Target, an SMI1/KNR4 family protein from Flavobacteriales: MNHGEINKEVTERLKQIYAPYFDSEYLDQNLEVPRIYTDNVQKLDVGDLYSLSRALSNTESWTKMFDDEFLERRDANQLTKNDKLFLVIGEWGSHHEFLLCCDKSSEDFAKIFDFNDAHPWCGHHNEVEWADFREFLKEDFKIDLE

Starting design, a 64-residue minibinder: MFEEILQRIYDMFRDLKDMKKEAYRELGVEDYAEMREILKNARNAVYALFVSVVEVRDRYRRRQ

Predicted structure:
């Protein structure tokens, strides 16, 4: 498969993960996995970055961990206001995940967030750490993409 | 008491992330990669401590 076909497949699988929580029209219009991530991650040998398959399975586990919160926001009609349709792309140890914003409607699209759920009142704390996957690799791993 | 211990543990998580940032600024690629892994292992140990303290706190609260 070429990069475009891979990106479309990963995007479609991520839509399936979010389907219980979001309107299908919203997901169809707005969910897209950034190309700079899918085009480049499989060329990297970085232990803290997941393969595409592992990123998808970890994202499914991650969303199920917060299932009640997602459903509560859905029932309150608040999901589309503040949610970023994250893909969990890696970790720096237990419960320190890196989240890639896959919501094209978000001002944060393609940005990477540092998530740490060990702190009880910031367990869903999402700070923008990096503008895109290129900056993330450079600033957290000292890896320069071409 | 538990809250104070947990707050110190949360500060350890933050301190380890700050140490990673300091290592980034001071080290070349290979040394940084090694240090990043060392700090990750330290973070996992602090997480195990966190889990243990939470379990003790929860047990204590159930007895009250």

The binder lays two helices across a site where the target's aromatic Trp92, His96 and Phe141 lie among the acidic Asp48, Asp114, Glu129 and Asp140. All structures here are computed, and every change in binding is a prediction rather than a measurement.

Each variant is compared with the current lead, initially the starting design. Substituted residues are always the binder's, and the partners they contact are the target's.

What happens with Tyr10 to Met and Arg36 to Pro? Tyr10, in helix 1, only grazes Trp121. Arg36, in helix 2, forms salt bridges with Asp48 and Asp140, lies against Trp92 and Phe141, and hydrogen-bonds to Trp92 through its backbone.

Prediction: The variant is strongly disfavored by the calculation and cannot be placed reliably on the target. Proline removes the charge and probably distorts the helix, though its effect is not separated from methionine's.

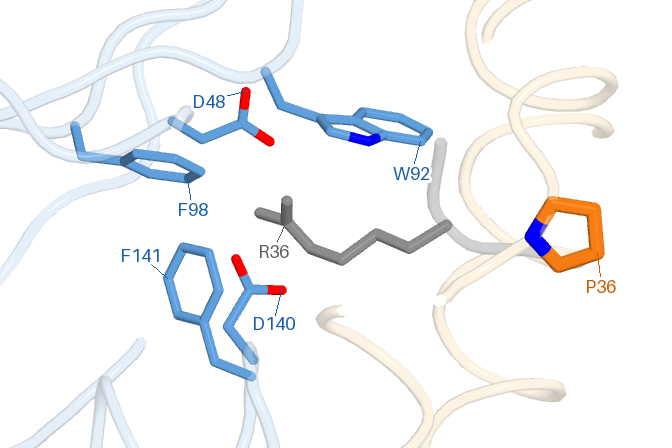
Arg36 to Pro, overlaid on the earlier pose, with the old side chain gray, the new one orange and target residues, including Asp48, Trp92 and Asp140, blue. Only one of the repeated predictions is pictured each time, with dashes for its possible hydrogen bonds; the text follows the consensus of the predictions, so the two can differ.

How do Arg14 to Asp and Arg43 to Leu fare? Arg14, in helix 1, has no lasting partner. Arg43, in helix 2, rests on Trp92 and His96 and hydrogen-bonds to Asn116 and the Ser94 backbone.

Prediction: Affinity is expected to stay about the same, and the lead is kept. Leu43 loses the hydrogen bonds but covers Trp92, Gly93 and His96, while binder Lys21 gains a salt bridge to Glu129. Nonpolar packing may supply much of what position 43 contributes.

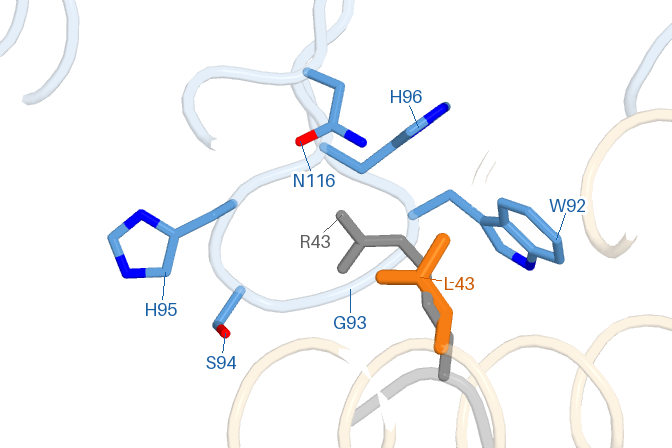
Arg43 to Leu beside target Trp92, Gly93 and His96.

What follows from Leu16 to Lys and Leu39 to Ile? Leu16 brushes Trp92 from helix 1, and Leu39 sits against it from helix 2.

Prediction: The pair is predicted to weaken binding greatly, and no dependable complex emerges. A charge at 16 or a beta-branched side chain at 39 could upset the packing of the helices around Trp92.

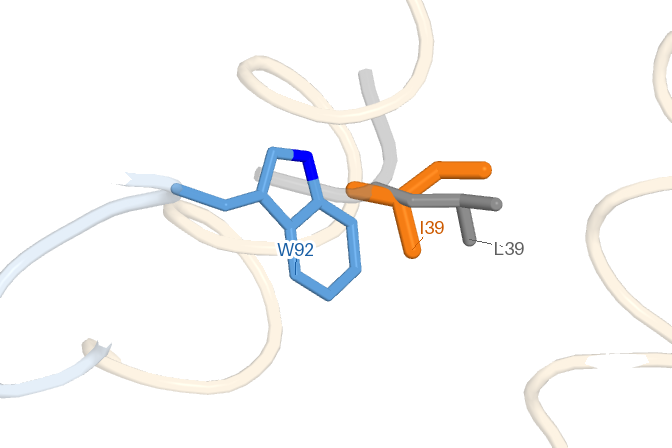
Leu39 to Ile, overlaid on the earlier pose beside target Trp92.

What is the effect of Val29 to Thr and Phe50 to Tyr, both in helix 2? Val29 touches Lys142, and Phe50 touches Alа118.

Prediction: The variant roughly matches the current lead in silico and is not adopted. Threonine, similar to valine in shape, still meets Lys142. Tyr50 has no persistent contact, suggesting that this position's hold on Ala118 matters little.

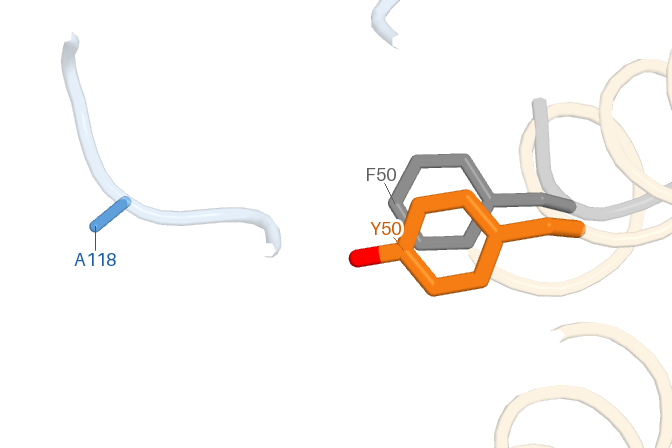
Phe50 to Tyr near target Ala118.

How does the design respond to Tyr10 to His and Lys20 to Val, both in helix 1? Tyr10 skims Trp121, while Lys20 lies along Trp92 and pairs with Asp140.

Prediction: Affinity is expected to fall sharply, and the binding geometry becomes uncertain. Short, neutral valine cannot replace the salt bridge, a plausible cause, although His10 may contribute.

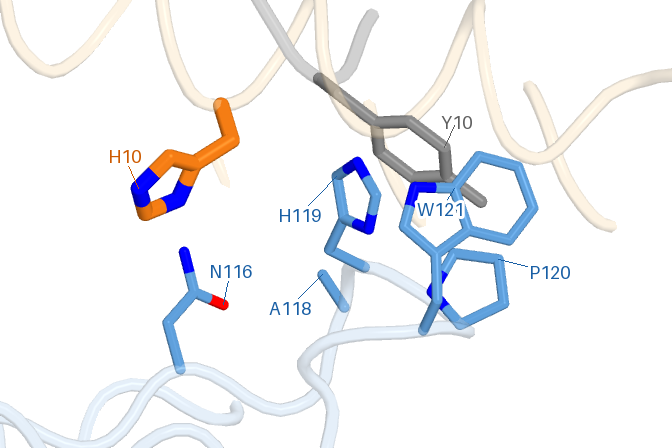
Tyr10 to His, overlaid on the earlier pose near target His119, Pro120 and Trp121.

What about Lys20 to Met with Arg43 to His? Both original residues touch Trp92, with Lys20 also pairing with Asp140 and Arg43 bonding to Asn116.

Prediction: This variant underperforms in silico. Both new side chains still meet Trp92, but those links to Asp140 and Asn116 disappear, as does binder Tyr47's hydrogen bond to His95. The retained packing apparently cannot make up for the lost polar contacts.

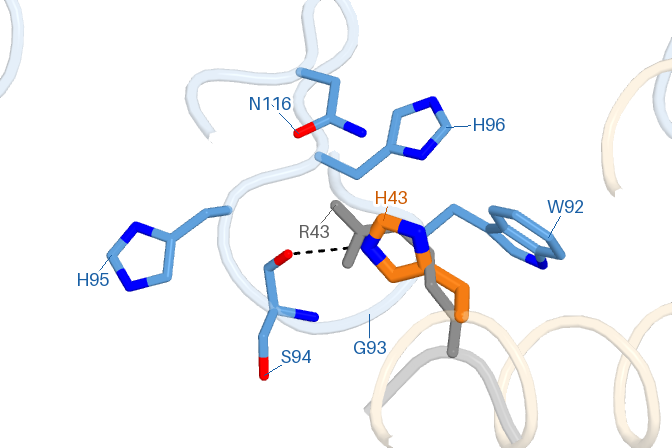
Arg43 to His among target Trp92, Ser94, His96 and Asn116.

What comes of Arg36 to Leu and Phe50 to Leu? Arg36 bridges Asp48 and Asp140, and Phe50 leans on Ala118.

Prediction: Binding is predicted to weaken severely, with no trustworthy placement of the binder. Leucine suits a helix and position 50 has already tolerated a change, so the loss of arginine's charge and reach is the likelier explanation.

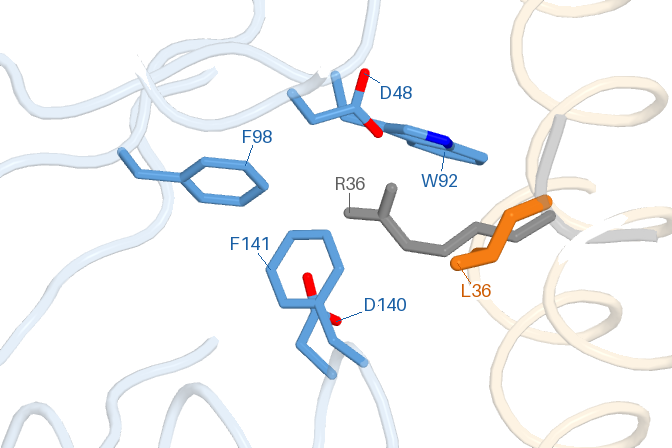
Arg36 to Leu facing target Asp48, Trp92, Asp140 and Phe141.

Where do Tyr32 to Arg and Arg43 to Trp leave the design? Tyr32, in helix 2, lies against Asp140, Phe141 and Lys142 and hydrogen-bonds to the Asp140 backbone. Arg43 covers Trp92 and His96.

Prediction: The calculation heavily disfavors the pair and gives no reliable contacts. Arg32 might be repelled by target Lys142, or tryptophan might be too bulky at 43.

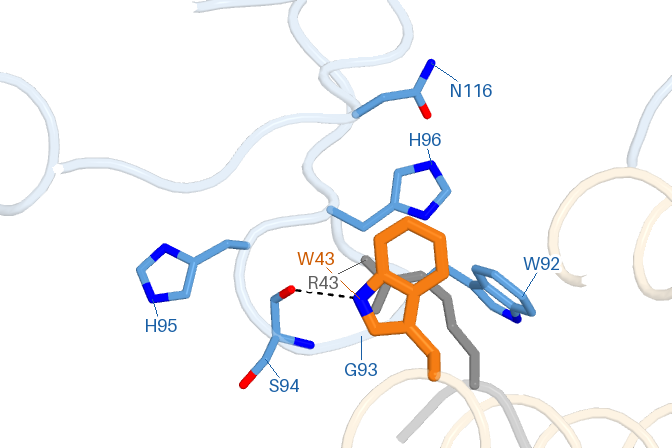
Arg43 to Trp next to target Trp92, Ser94 and His96.

How do Gln7 to Lys and Tyr47 to Gln compare with the current lead? Gln7, in helix 1, scarcely reaches Trp121. Tyr47, in helix 2, contacts Ser94, His95 and Ala118, with a hydrogen bond to His95.

Prediction: Computed binding is essentially unchanged, and neither substitution is kept. Gln47 retains only packing against His95, while Lys7 settles onto Trp121. Either the tyrosine's contacts are dispensable or the gain at 7 offsets them.

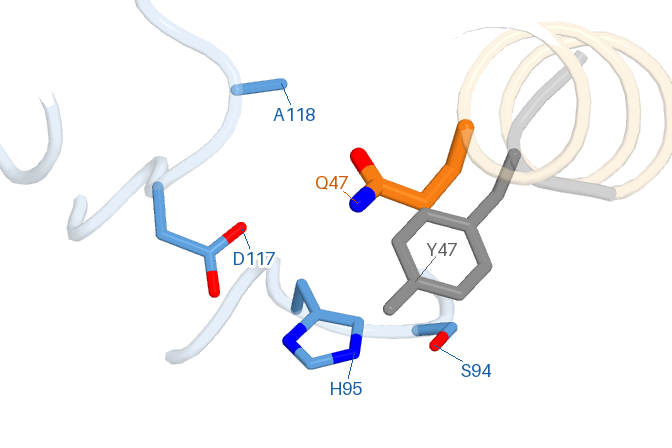
Tyr47 to Gln near target Ser94, His95 and Ala118.

What results from Phe13 to Ile and Lys40 to Tyr? Phe13, in helix 1, rests on Ala118. Lys40, in helix 2, runs over Trp92 and Gly93 and forms a salt bridge with Asp48.

Prediction: The substitutions are expected to reduce affinity greatly, and the modelled complex is unreliable. Tyrosine offers Asp48 no countercharge, and isoleucine may fill the phenylalanine's space poorly; either could be responsible.

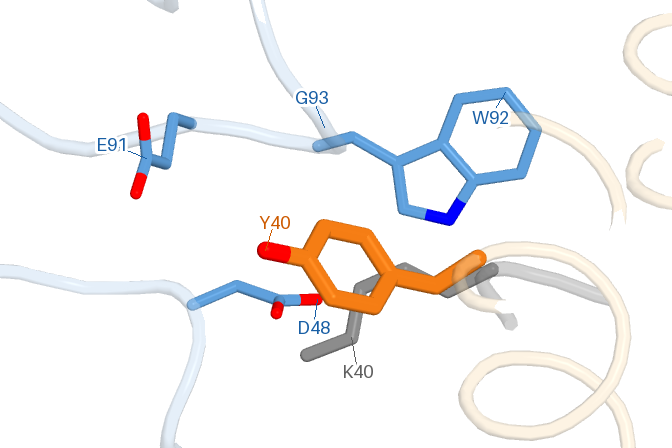
Lys40 to Tyr beside target Asp48, Trp92 and Gly93.

What do Arg43 to Lys and Phe50 to His do? Arg43 reaches Trp92, Ser94, His96 and Asn116, and Phe50 meets Ala118.

Prediction: They are predicted to weaken binding. Lys43 keeps the other partners but loses Asn116, and His50 lets go of Ala118. Similar losses were tolerated with Leu43 and Tyr50, so the contacts do not readily explain this result.

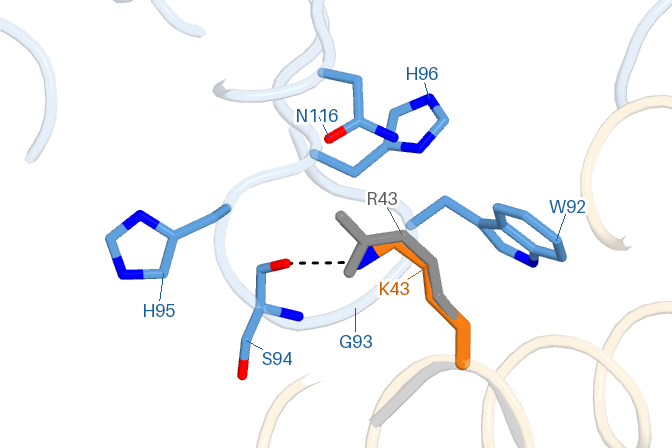
Arg43 to Lys among target Trp92, Ser94, His96 and Asn116.

What happens with Tyr32 to Phe and Ala33 to Leu? Tyr32 lies along Asp140, Phe141 and Lys142 and bonds to the Asp140 backbone. Its helix 2 neighbor Ala33 makes no sustained contact.

Prediction: The variant outperforms in silico and becomes the current lead, so both substitutions carry forward. Phe32 keeps the packing without the hydrogen bond, and Leu33 reaches Phe141. Elsewhere in the binder, Lys20 packs against Asp140 and Lys21 pairs with Glu129, while Tyr24 loses a bond to the Lys138 backbone. Fuller hydrophobic cover of Phe141 may explain the gain, though neither substitution is tested alone.

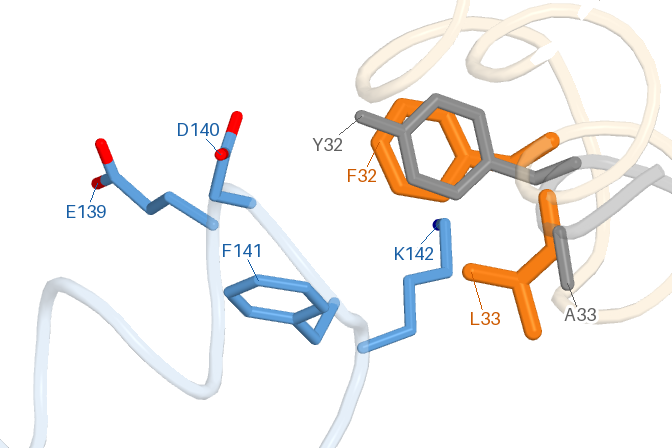
Tyr32 to Phe and Ala33 to Leu against target Asp140, Phe141 and Lys142.

How do Phe13 to Trp and Leu16 to Arg fare? Phe13 contacts Ala118, and Leu16 just reaches Trp92.

Prediction: The variant underperforms by a wide margin in silico, with no well-defined binding mode. Both variants that put a charge at 16 behave this way, hinting that leucine supports the fold, but the larger ring at 13 could also interfere.

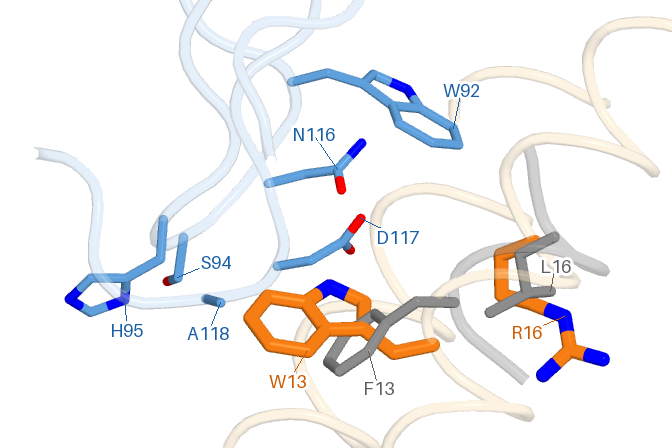
Phe13 to Trp and Leu16 to Arg near target Trp92, Asn116 and Ala118.

What is the effect of Tyr10 to Val and Phe32 to His? In the current lead, Tyr10 sits on His119 and Pro120, and Phe32 on Asp140, Phe141 and Lys142.

Prediction: A large drop in affinity is expected. Val10 contacts Cys122 instead. His32 restores the hydrogen bond to the Asp140 backbone but packs only against Lys142. A phenyl ring may be worth more here than that bond, although the change at 10 confounds the comparison.

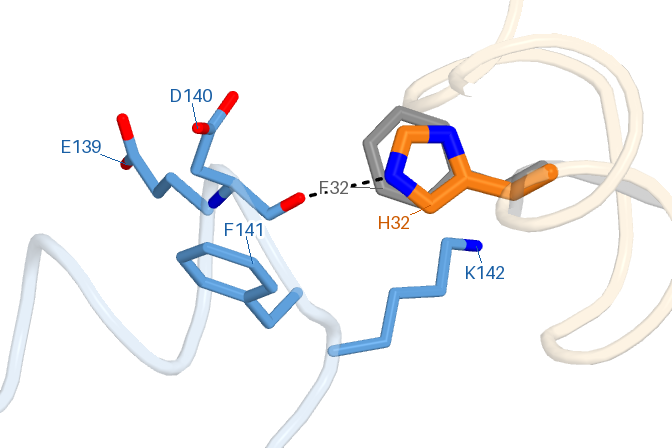
Phe32 to His beside target Asp140, Phe141 and Lys142.

What follows from Phe32 to Gln and Leu33 to Ile? Both present residues touch Phe141, and Phe32 also meets Asp140 and Lys142.

Prediction: The pair is strongly disfavored by the calculation. Both new side chains lie against Lys142, with Gln32 hydrogen-bonding to it, and neither packs against Phe141. Binder Tyr24 also loses its backbone bond to Lys142. Uncovering Phe141 is a likely cost, which new contacts elsewhere do not appear to repay.

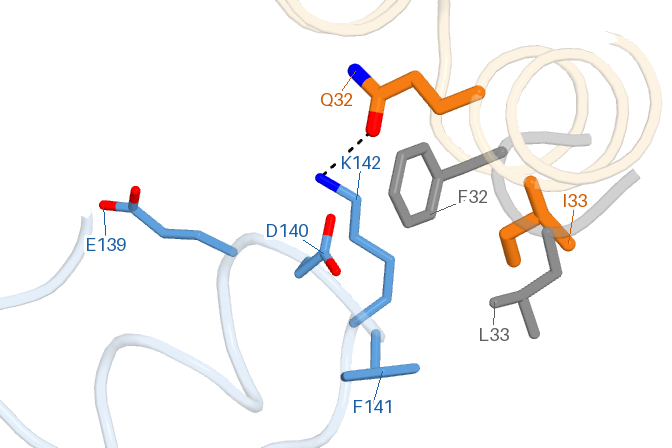
Phe32 to Gln and Leu33 to Ile near target Phe141 and Lys142.

What about Lys17 to Gly with Arg36 to Glu? Lys17, in helix 1, forms salt bridges with Asp114 and Glu129, as Arg36 does with Asp48 and Asp140.

Prediction: Binding is predicted to be far weaker, and no credible arrangement is found. Glutamate would face acids of like charge, while glycine gives up the salt bridges and may loosen helix 1.

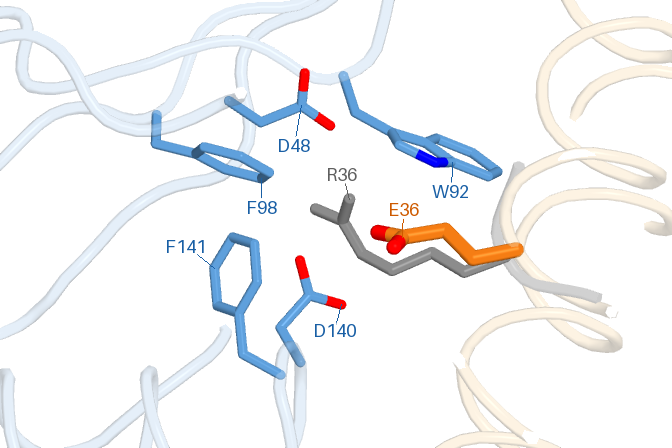
Arg36 to Glu, overlaid on the earlier pose by target Asp48, Trp92 and Asp140.

How does the design respond to Lys20 to Arg and Tyr24 to Ser? Lys20 touches Trp92 and pairs with Asp140. Tyr24, in helix 1, lies against Lys138, Glu139 and Lys142, its backbone bonding to Lys142.

Prediction: The substitutions are expected to enhance affinity, and both pass into the current lead. Arg20 keeps lysine's partners and adds a salt bridge to Asp114. Ser24 adds hydrogen bonds to Lys142 and the Glu139 backbone. Binder Lys21 gains Asp114 and Trp130, while Lys17 trades its Asp114 salt bridge for a bond to that residue's backbone. Binder Leu27 loses its bond to Lys142, and Phe32 leaves Phe141. Arginine's broad charged group and serine's compact hydroxyl may both suit this polar surface, but their shares are unknown.

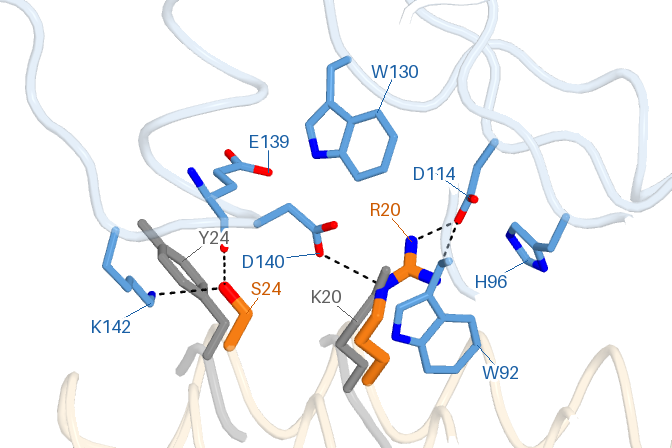
Lys20 to Arg and Tyr24 to Ser among target Trp92, Asp114, Glu139, Asp140 and Lys142.

What comes of Leu39 to Tyr and Lys40 to Glu? Both present residues lie on Trp92, and Lys40 also touches Gly93 and pairs with Asp48.

Prediction: The variant underperforms badly in silico. Contact with Trp92 persists and Glu40 bonds to the Gly93 backbone, but its negative charge now sits near Asp48. Repulsion in place of a salt bridge is the probable cause, with tyrosine's bulk possibly adding to it.

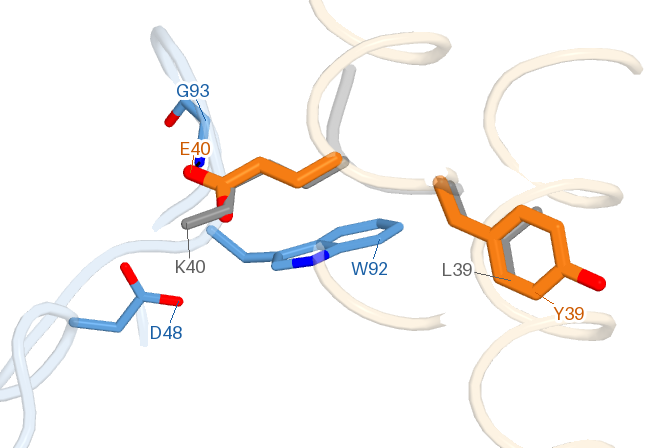
Lys40 to Glu and Leu39 to Tyr beside target Asp48, Trp92 and Gly93.

The best design overall combines Lys20 to Arg, Tyr24 to Ser, Tyr32 to Phe and Ala33 to Leu. It is predicted to bind far better than the start, through a confidently modelled interface.

Final design: MFEEILQRIYDMFRDLKDMRKEASRELGVEDFLEMREILKNARNAVYALFVSVVEVRDRYRRRQ

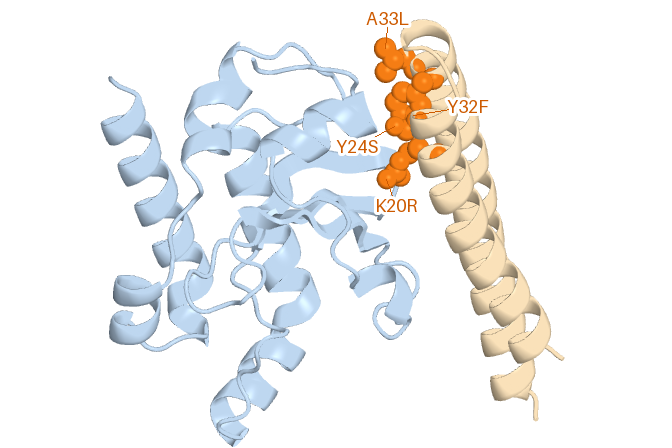
The whole final complex, with the target pale blue, the binder pale orange and side chains that differ from the start as orange spheres.

The predictions favor a binder that meets this target's acids with long, positive side chains: Lys17 and Lys21 toward Asp114 and Glu129, Arg20 between Asp114 and Asp140, Arg36 between Asp48 and Asp140, and Lys40 beside Asp48. Binder positions 20, 36, 39, 40 and 43 also pack around target Trp92. Along the target's Glu139 to Lys142, the favored combination is a small hydrogen-bonding residue at 24, a phenyl ring at 32 and leucine at 33. Because the substitutions come in pairs, these preferences remain inferences.

Binder positions 43, 47 and 50 appear to allow some variation, accepting leucine, glutamine and tyrosine respectively. The calculations disfavor variants that remove or reverse the positive charge at 20, 36 or 40, put a charge at 16, or place histidine, glutamine or arginine at 32. Proline and glycine within the helices are probably also best avoided.